# Reading the interface of a minibinder for an AraC effector-binding domain

The target, an AraC effector-binding domain-containing protein from Bacillota: MEYRIENLDFEMRIVGKGKSVKTSRPFKIIPLLWGSAKKDGFRQELIDMSWENPKCTLESLLGVCGKEAAITDEDFTYFMGVRYDGEAPSGMETLVIPQSTWAVFPNIPDAWKRLYSEWVPTSGYELANLPCIECYYGPKHKPRHELWVPVIPK

The starting binder, 68 residues long: DDDDDFIDDLEFARITIYRIAIKLAIKELKKMGINPYSFKGMDSDEDNNVRITVKHKGTSIVLTFKYD

Here is the predicted structure of the unmutated complex.
């Protein structure tokens, strides 16, 4: 299983909007959130903000479901954002990620399918109590998306 | 048009259901007294049902999660 380790030596800020999603209805809700973001200018605003931080980690659109404990049987907050070190524009929020270590996997569906069954048992890492980050890139990027998983060395 | 070069809107949900299924499976396995991190496999079908396979006491247990 291919992966890399990324260390965030300082806190990281993710700026965007969190929306409530019923845990049983992600197909009814999440596509509408991103579709609305395309239509109302929110996605373009995020993309524009991301270019203010050239050559930084997480230079893409981000989807964040929160910590494992924050996903309940009923709902969770789905956060759509970008890494941004400036002040959040009006109507947006900031998620603060502390100094942390990440295992980064180049294919999100594949990573989820193999993370617990293959990687965690053999990696020498434990999963940290921070949100996983779904990182989505444009068409010229390789990979097209990647999963950032917070980890602690054993 | 050309600015839709990210993944399809529906695919965001197809990806996220795995994270949701993992959380629900861990909770259910803890209630059953099974090691919640002993997954042996995970897959999905065309109807986006997510199946998580766990080995417990020499048998395979399959947890299935369906989403709307």
């Amino acid at each position: 299983m291919e992966y890399r380790i990324e260390n965030l030596d300082f806190e990281m800020r993710i700026v965007g909007k969190g929306k409530s999603v019923k845990t049983s209805r992600p197909f009814k809700i999440i596509p509408l959130l991103w579709g609305s973001a395309k239509k109302d200018g929110f996605r373009q605003e995020l993309i524009d903000m991301s270019w203010e931080n050239p050559k930084c980690t997480l230079e893409s659109l981000l989807g964040v479901c929160g910590k494992e404990a924050a996903i309940t049987d009923e709902d969770f907050t789905y956060f759509m954002g970008v890494r941004y070190d400036g002040e959040a524009p009006s109507g947006m929020e900031t998620l603060v990620i502390p100094q942390s270590t990440w295992a980064v996997f180049p294919n999100i569906p594949d990573a989820w399918k193999r993370l617990y069954s293959e990687w965690v048992p053999t990696s020498g890492y434990e999963l940290a109590n921070l949100p996983c980050i779904e990182c989505y890139y444009g068409p010229k990027h390789k990979p097209r998306h990647e999963l950032w998983v917070p980890v602690i060395p054993k | 048009d050309d600015d839709d070069d990210f993944i399809d809107d529906l695919e965001f949900a197809r990806i996220t259901i795995y994270r949701i299924a993992i959380k629900l499976a861990i909770k259910e396995l803890k209630k059953m007294g099974i090691n919640p991190y002993s997954f042996k496999g995970m897959d999905s079908d065309e109807d986006n049902n997510v199946r998580i396979t766990v080995k417990h006491k020499g048998t395979s247990i399959v947890l299935t999660f369906k989403y709307d």

The binder's first helix lies between two target surfaces, one carrying P26, F27, I30, P31 and W34, the other P109, W112, K113 and Y116. Binder loops reach the target's L61 and Y136 at one end and Y116 at the other.

Every structure and binding outcome here comes from computation, not experiment. Each mutant is compared with the parent sequence, meaning the best design so far.

## Y18T+R19Y

Would Y18T+R19Y tighten or loosen the grip on the target?

It is predicted to loosen it greatly. In the parent, Y18 rests against the target's P109, W112 and K113, and R19 against C65, I71 and W112. The mutant has no reliable modelled placement. Threonine may be too short, or tyrosine too bulky, but the effects cannot be separated. The parent stays.

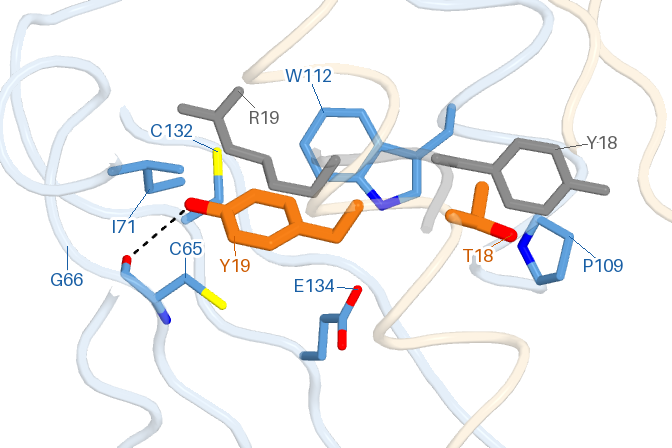
Y18T+R19Y near target C65, I71, P109 and W112, with old side chains gray, new ones orange and target residues blue. Each close-up shows one of several predicted models, with close polar atoms joined by dashes; the discussion ignores those that don't recur across predictions.

## F12Y+I20T

How does the F12Y+I20T mutant bind compared with the parent sequence?

Far more weakly, by prediction, and with no dependable pose. Binder F12 normally meets the target's W34 and Y136, while I20 meets P26 and F76. Both changes add a hydroxyl, and threonine also removes hydrophobic bulk. This pair alone cannot show which matters, and it is dropped.

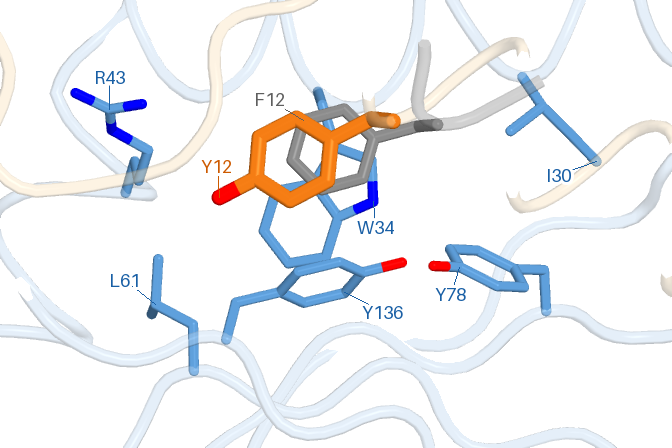
F12Y beside target I30, W34, Y78 and Y136.

## F39P

If the parent acquires F39P, which way does binding move?

Sharply downward, the model predicts. The binder's loop residue F39 lies against the target's Y116 and S117, and the mutant cannot be placed with confidence. Proline removes the aromatic ring and constrains the backbone, either of which could unsettle this loop. F39 stays.

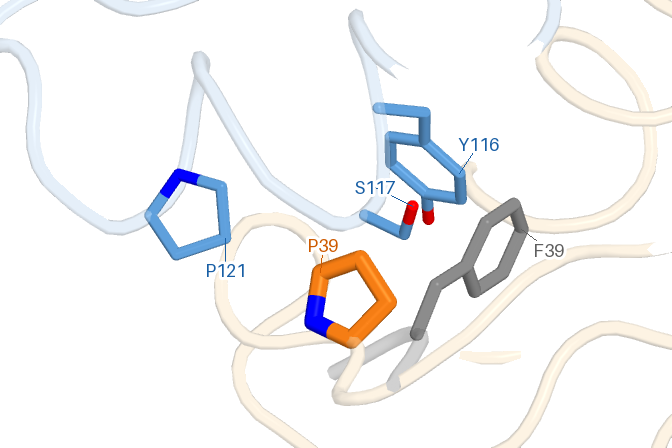
F39P near target Y116, S117 and P121.

## F12T+F39I

Would F12T+F39I strengthen or weaken the hold?

It is expected to weaken it greatly. Binder T12 still touches the target's W34 but no longer Y136, and I39 only grazes Y116 and S117. The binder also loses D9's salt bridge to target K38 and T16's hydrogen bond to target E134. Smaller, branched side chains apparently cover less than the rings did. Neither change is kept.

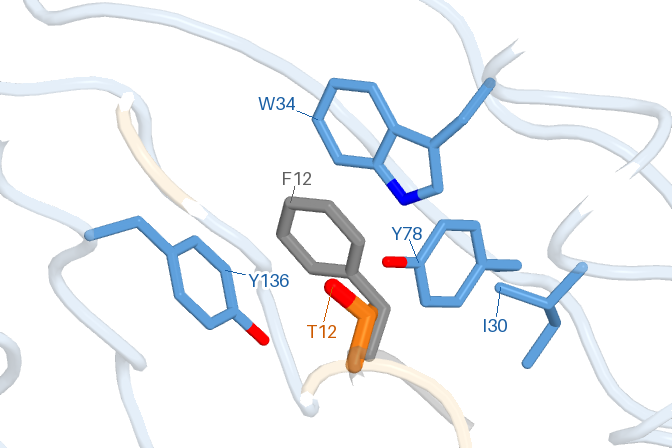
F12T beside target I30, W34, Y78 and Y136.

## F12M

How does the F12M mutant compare with the parent?

Its predicted binding is far weaker. Binder M12 still reaches the target's W34 and Y136, although the salt bridge from binder D9 to target K38 disappears. The contacts only partly explain so large a drop. A flat, rigid ring probably suits these aromatic neighbours better than a flexible chain, and the parent stands.

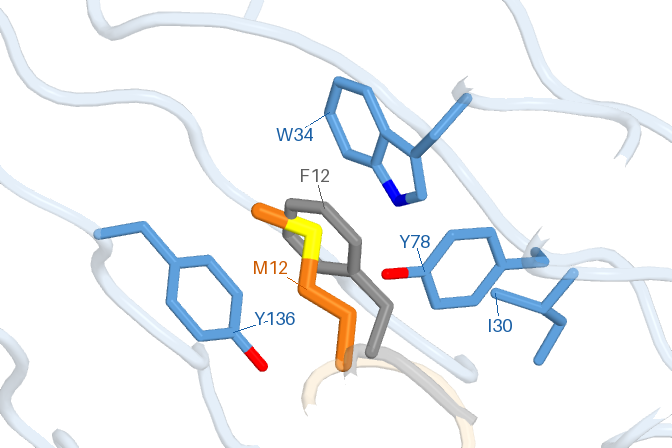
F12M among target I30, W34, Y78 and Y136.

## R14L+I20V

Suppose the parent gains R14L+I20V. Where does binding go?

Far downward in the prediction, with no trustworthy pose. In the parent's helix, R14 touches the target's F27, and I20 touches P26 and F76. Leucine removes a charge and valine shortens a hydrophobic contact. Either could be responsible, and both are discarded.

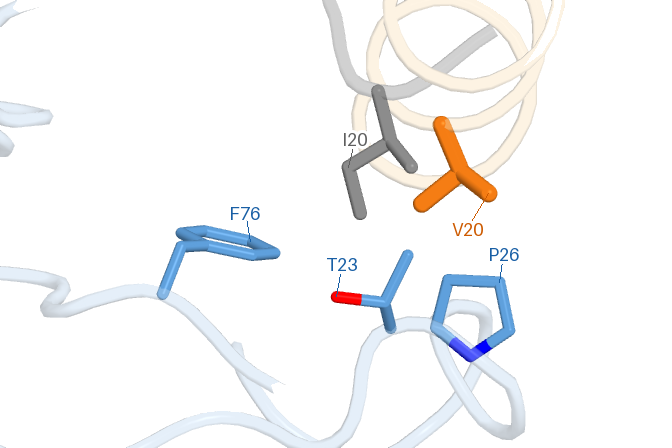
I20V near target T23, P26 and F76.

## I17L+M42W

Would I17L+M42W tighten or loosen the grip?

It should loosen it greatly, according to the model. Binder I17 sits against the target's P26 and F27, while M42, on the binder's first strand, meets target K113. Reshaping the former or enlarging the latter may spoil the fit, but without a credible pose the cause stays open. The parent is retained.

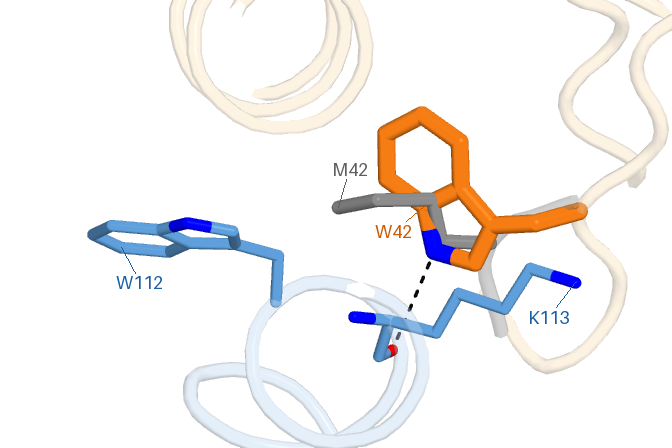
M42W beside target W112 and K113.

## D3S+D43V

How well does the D3S+D43V mutant bind relative to the parent?

Much more weakly, by computation, and its placement is uncertain. Binder D3 only brushes the target's R43, and binder D43 only brushes K113, so direct contacts do not explain the loss. Removing negative charges near positive target residues might contribute. Both aspartates stay.

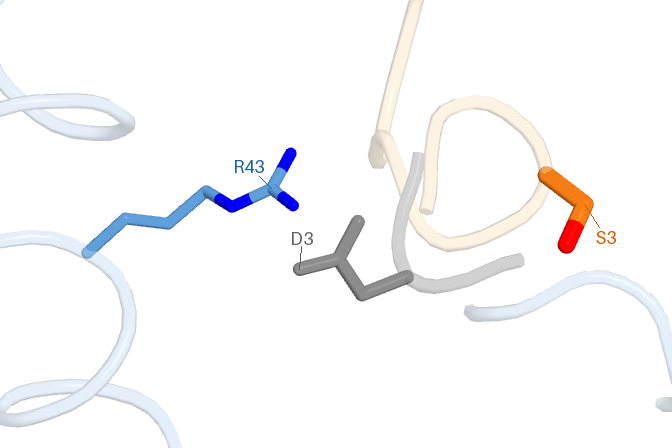
D3S near target R43, with the mutant laid onto the earlier design's pose.

## F6V+R14F

With F6V+R14F added, in which direction would binding shift?

Steeply downward, the prediction says, and no convincing pose emerges. The binder's loop residue F6 spans the target's I47, L61, Y136 and Y137, a patch valine is probably too small to cover. Replacing R14 beside target F27 may also contribute. The pair is set aside.

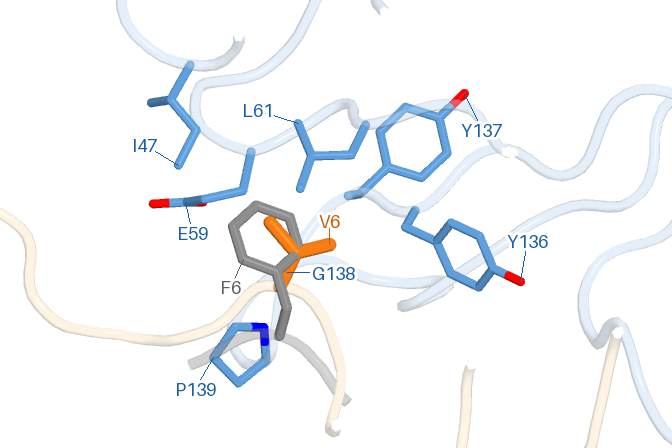
F6V among target I47, L61, Y136 and Y137.

## D4N+F12Y

Would D4N+F12Y firm up or relax the hold?

It is predicted to firm it up. Binder Y12 preserves the ring contacts with target W34 and Y136, and N4 lightly touches target P139, where D4 had no steady partner. Binder D9 gains a hydrogen bond to the target's G35 backbone, although binder K23 loses its backbone bonds to target E68 and I71.

Neither change can claim the gain alone, but tyrosine is evidently acceptable at 12, casting suspicion on I20T in the earlier pair. This mutant becomes the parent sequence.

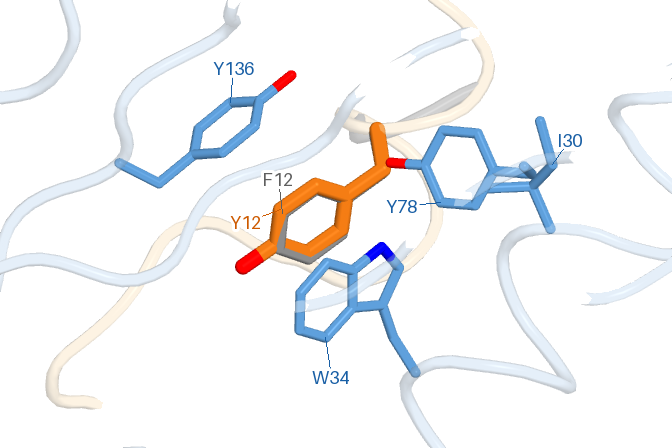
F12Y against target I30, W34, Y78 and Y136.

## K40P

How does the K40P mutant bind compared with the parent?

More weakly, the model suggests. K40, on the binder's first strand, scarcely meets target S117. Proline makes contact with target Y116, but binder D9 loses its bond to target G35. Lacking a backbone amide hydrogen, proline may suit this strand poorly. K40 stays.

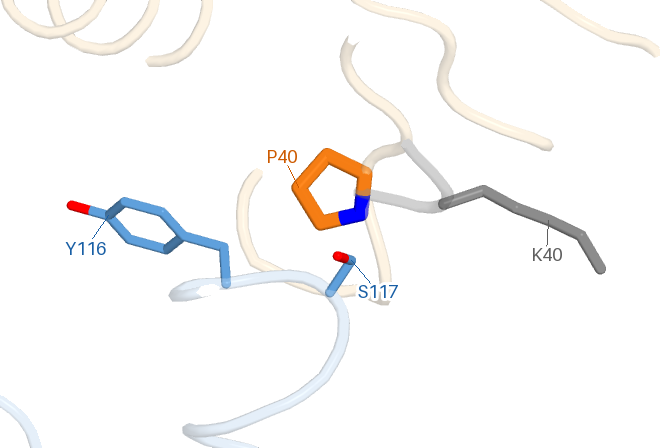
K40P beside target Y116 and S117.

## Y12G+M42N

If the parent takes on Y12G+M42N, which way does binding move?

Far downward, by prediction, leaving no reliable pose. Glycine strips away the ring that meets target W34 and Y136 and tends to destabilize helices. Asparagine puts a short polar group where methionine lies against target W112 and K113. Both are plausible costs, and neither change is kept.

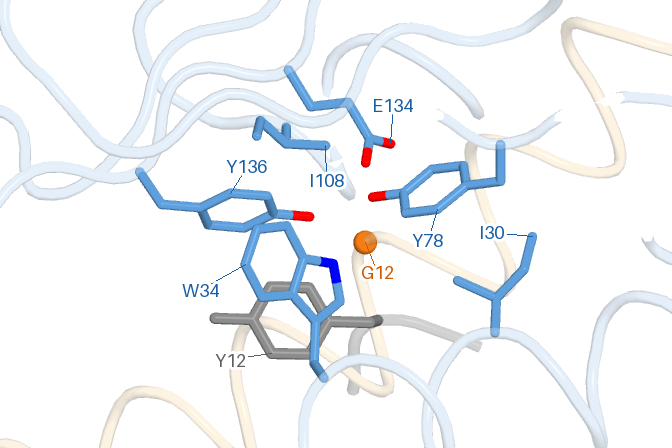
Y12G near target W34, Y78, I108 and Y136.

## R14Q+I20L

Would R14Q+I20L tighten or loosen the grip?

Likely neither, as predicted binding is about the same. Binder Q14 retains the contact with target F27, and L20 those with P26 and F76. Glutamine stays long and polar, and leucine matches isoleucine in size, which may explain the tolerance. With no clear gain, the parent stays.

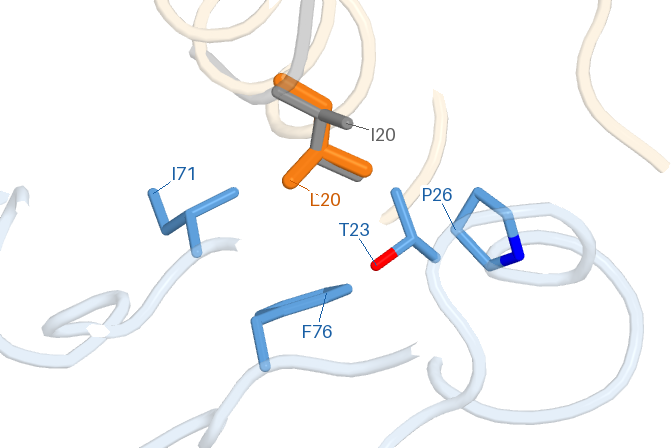
I20L near target T23, P26, I71 and F76.

## R19P

How does the R19P mutant fare against the parent?

It is computed to bind far more weakly, without a dependable placement. Binder R19 reaches the target's C65, I71, W112 and C132, and hydrogen-bonds to the C132 backbone. Proline cannot match that reach and probably distorts the helix. R19 stays.

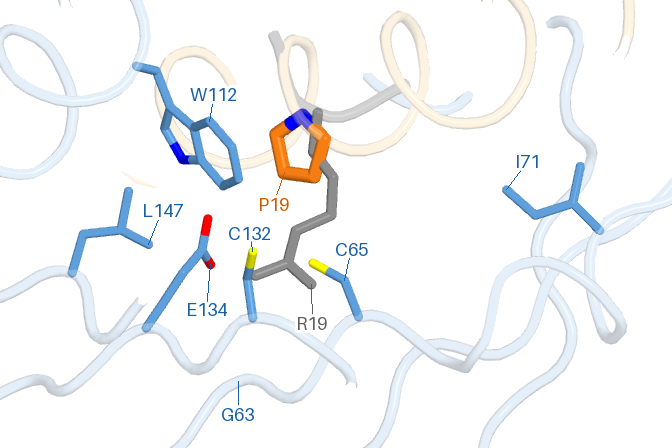
R19P among target C65, I71, W112 and C132.

## F6Y+Y67F

Should the parent acquire F6Y+Y67F, where would binding head?

Upward, the model predicts. Binder Y6 keeps the contacts with target I47, L61 and Y136 through G138, and F67, on the third strand, keeps those with target P26 and F27. Binder L24 newly meets target T23, while binder I26 leaves target Y116. Both rings survive, but the contacts do not reveal which hydroxyl change helps. Both changes enter the parent sequence.

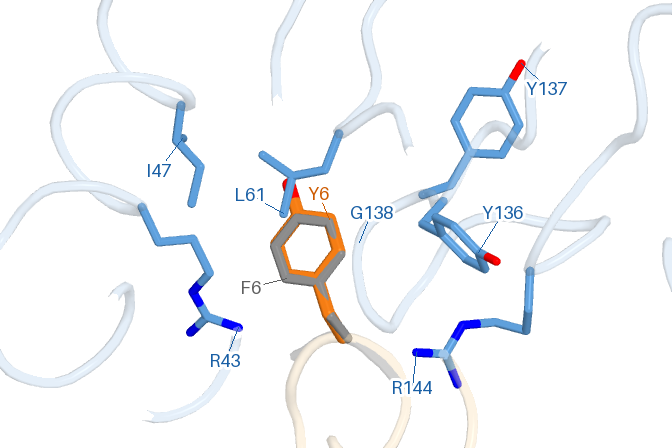
F6Y near target I47, L61, Y136, Y137 and G138.

## Y18R

Would Y18R strengthen or weaken the hold?

It is predicted to strengthen it. Binder R18 keeps the contacts with target P109 and W112 but not K113, and binder F67 newly touches target S24. Arginine's long chain and flat, charged tip can lie favorably against tryptophan, a possible reason that the contacts alone do not establish. Y18R is carried forward.

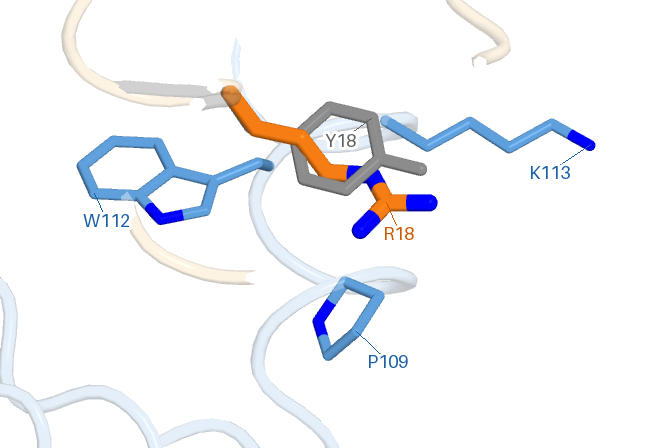
Y18R beside target P109, W112 and K113.

## The resulting design

The best design combines D4N, F6Y, F12Y, Y18R and Y67F: DDDNDYIDDLEYARITIRRIAIKLAIKELKKMGINPYSFKGMDSDEDNNVRITVKHKGTSIVLTFKFD

It is predicted to bind far better than the starting sequence, with a confidently modelled interface.

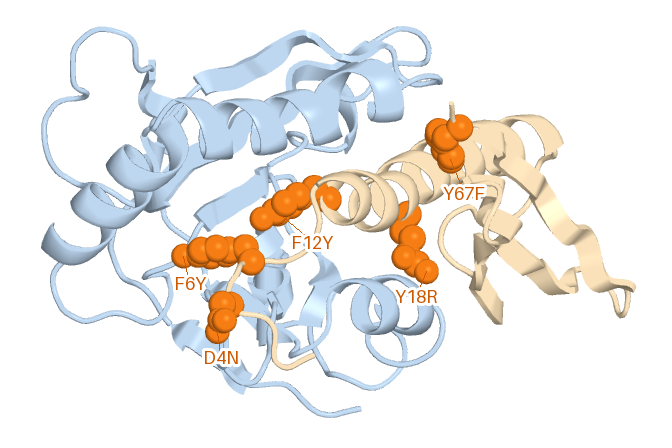
The final complex, with the target pale blue, the binder pale orange and side chains that differ from the start shown as orange spheres.

## What this target wants from a binder

The predictions favor aromatic rings at binder position 12, against target W34 and Y136, and at 39, against Y116. Rings also persist at 6, over target I47, L61 and Y136, and at 67, beside P26 and F27, though the evidence there comes from paired changes.

Along the binder's helix, they favor arginine at 18 and 19, both meeting target W112. Isoleucine or leucine suits 20, and arginine or glutamine suits 14. Binder A13 and I17 supply hydrophobic contact with target F27, and M42 with W112. Modelled polar links join binder D9, T16 and K27 to target K38, E134 and D73 respectively, while binder D3 and D5 pair with target R144 and R43.

The predictions argue against proline at binder positions 19, 39 and 40 and against a nonaromatic residue at 12. More tentatively, they discourage shrinking 6, 18 or 20, or removing the negative charges at 3 and 43 together.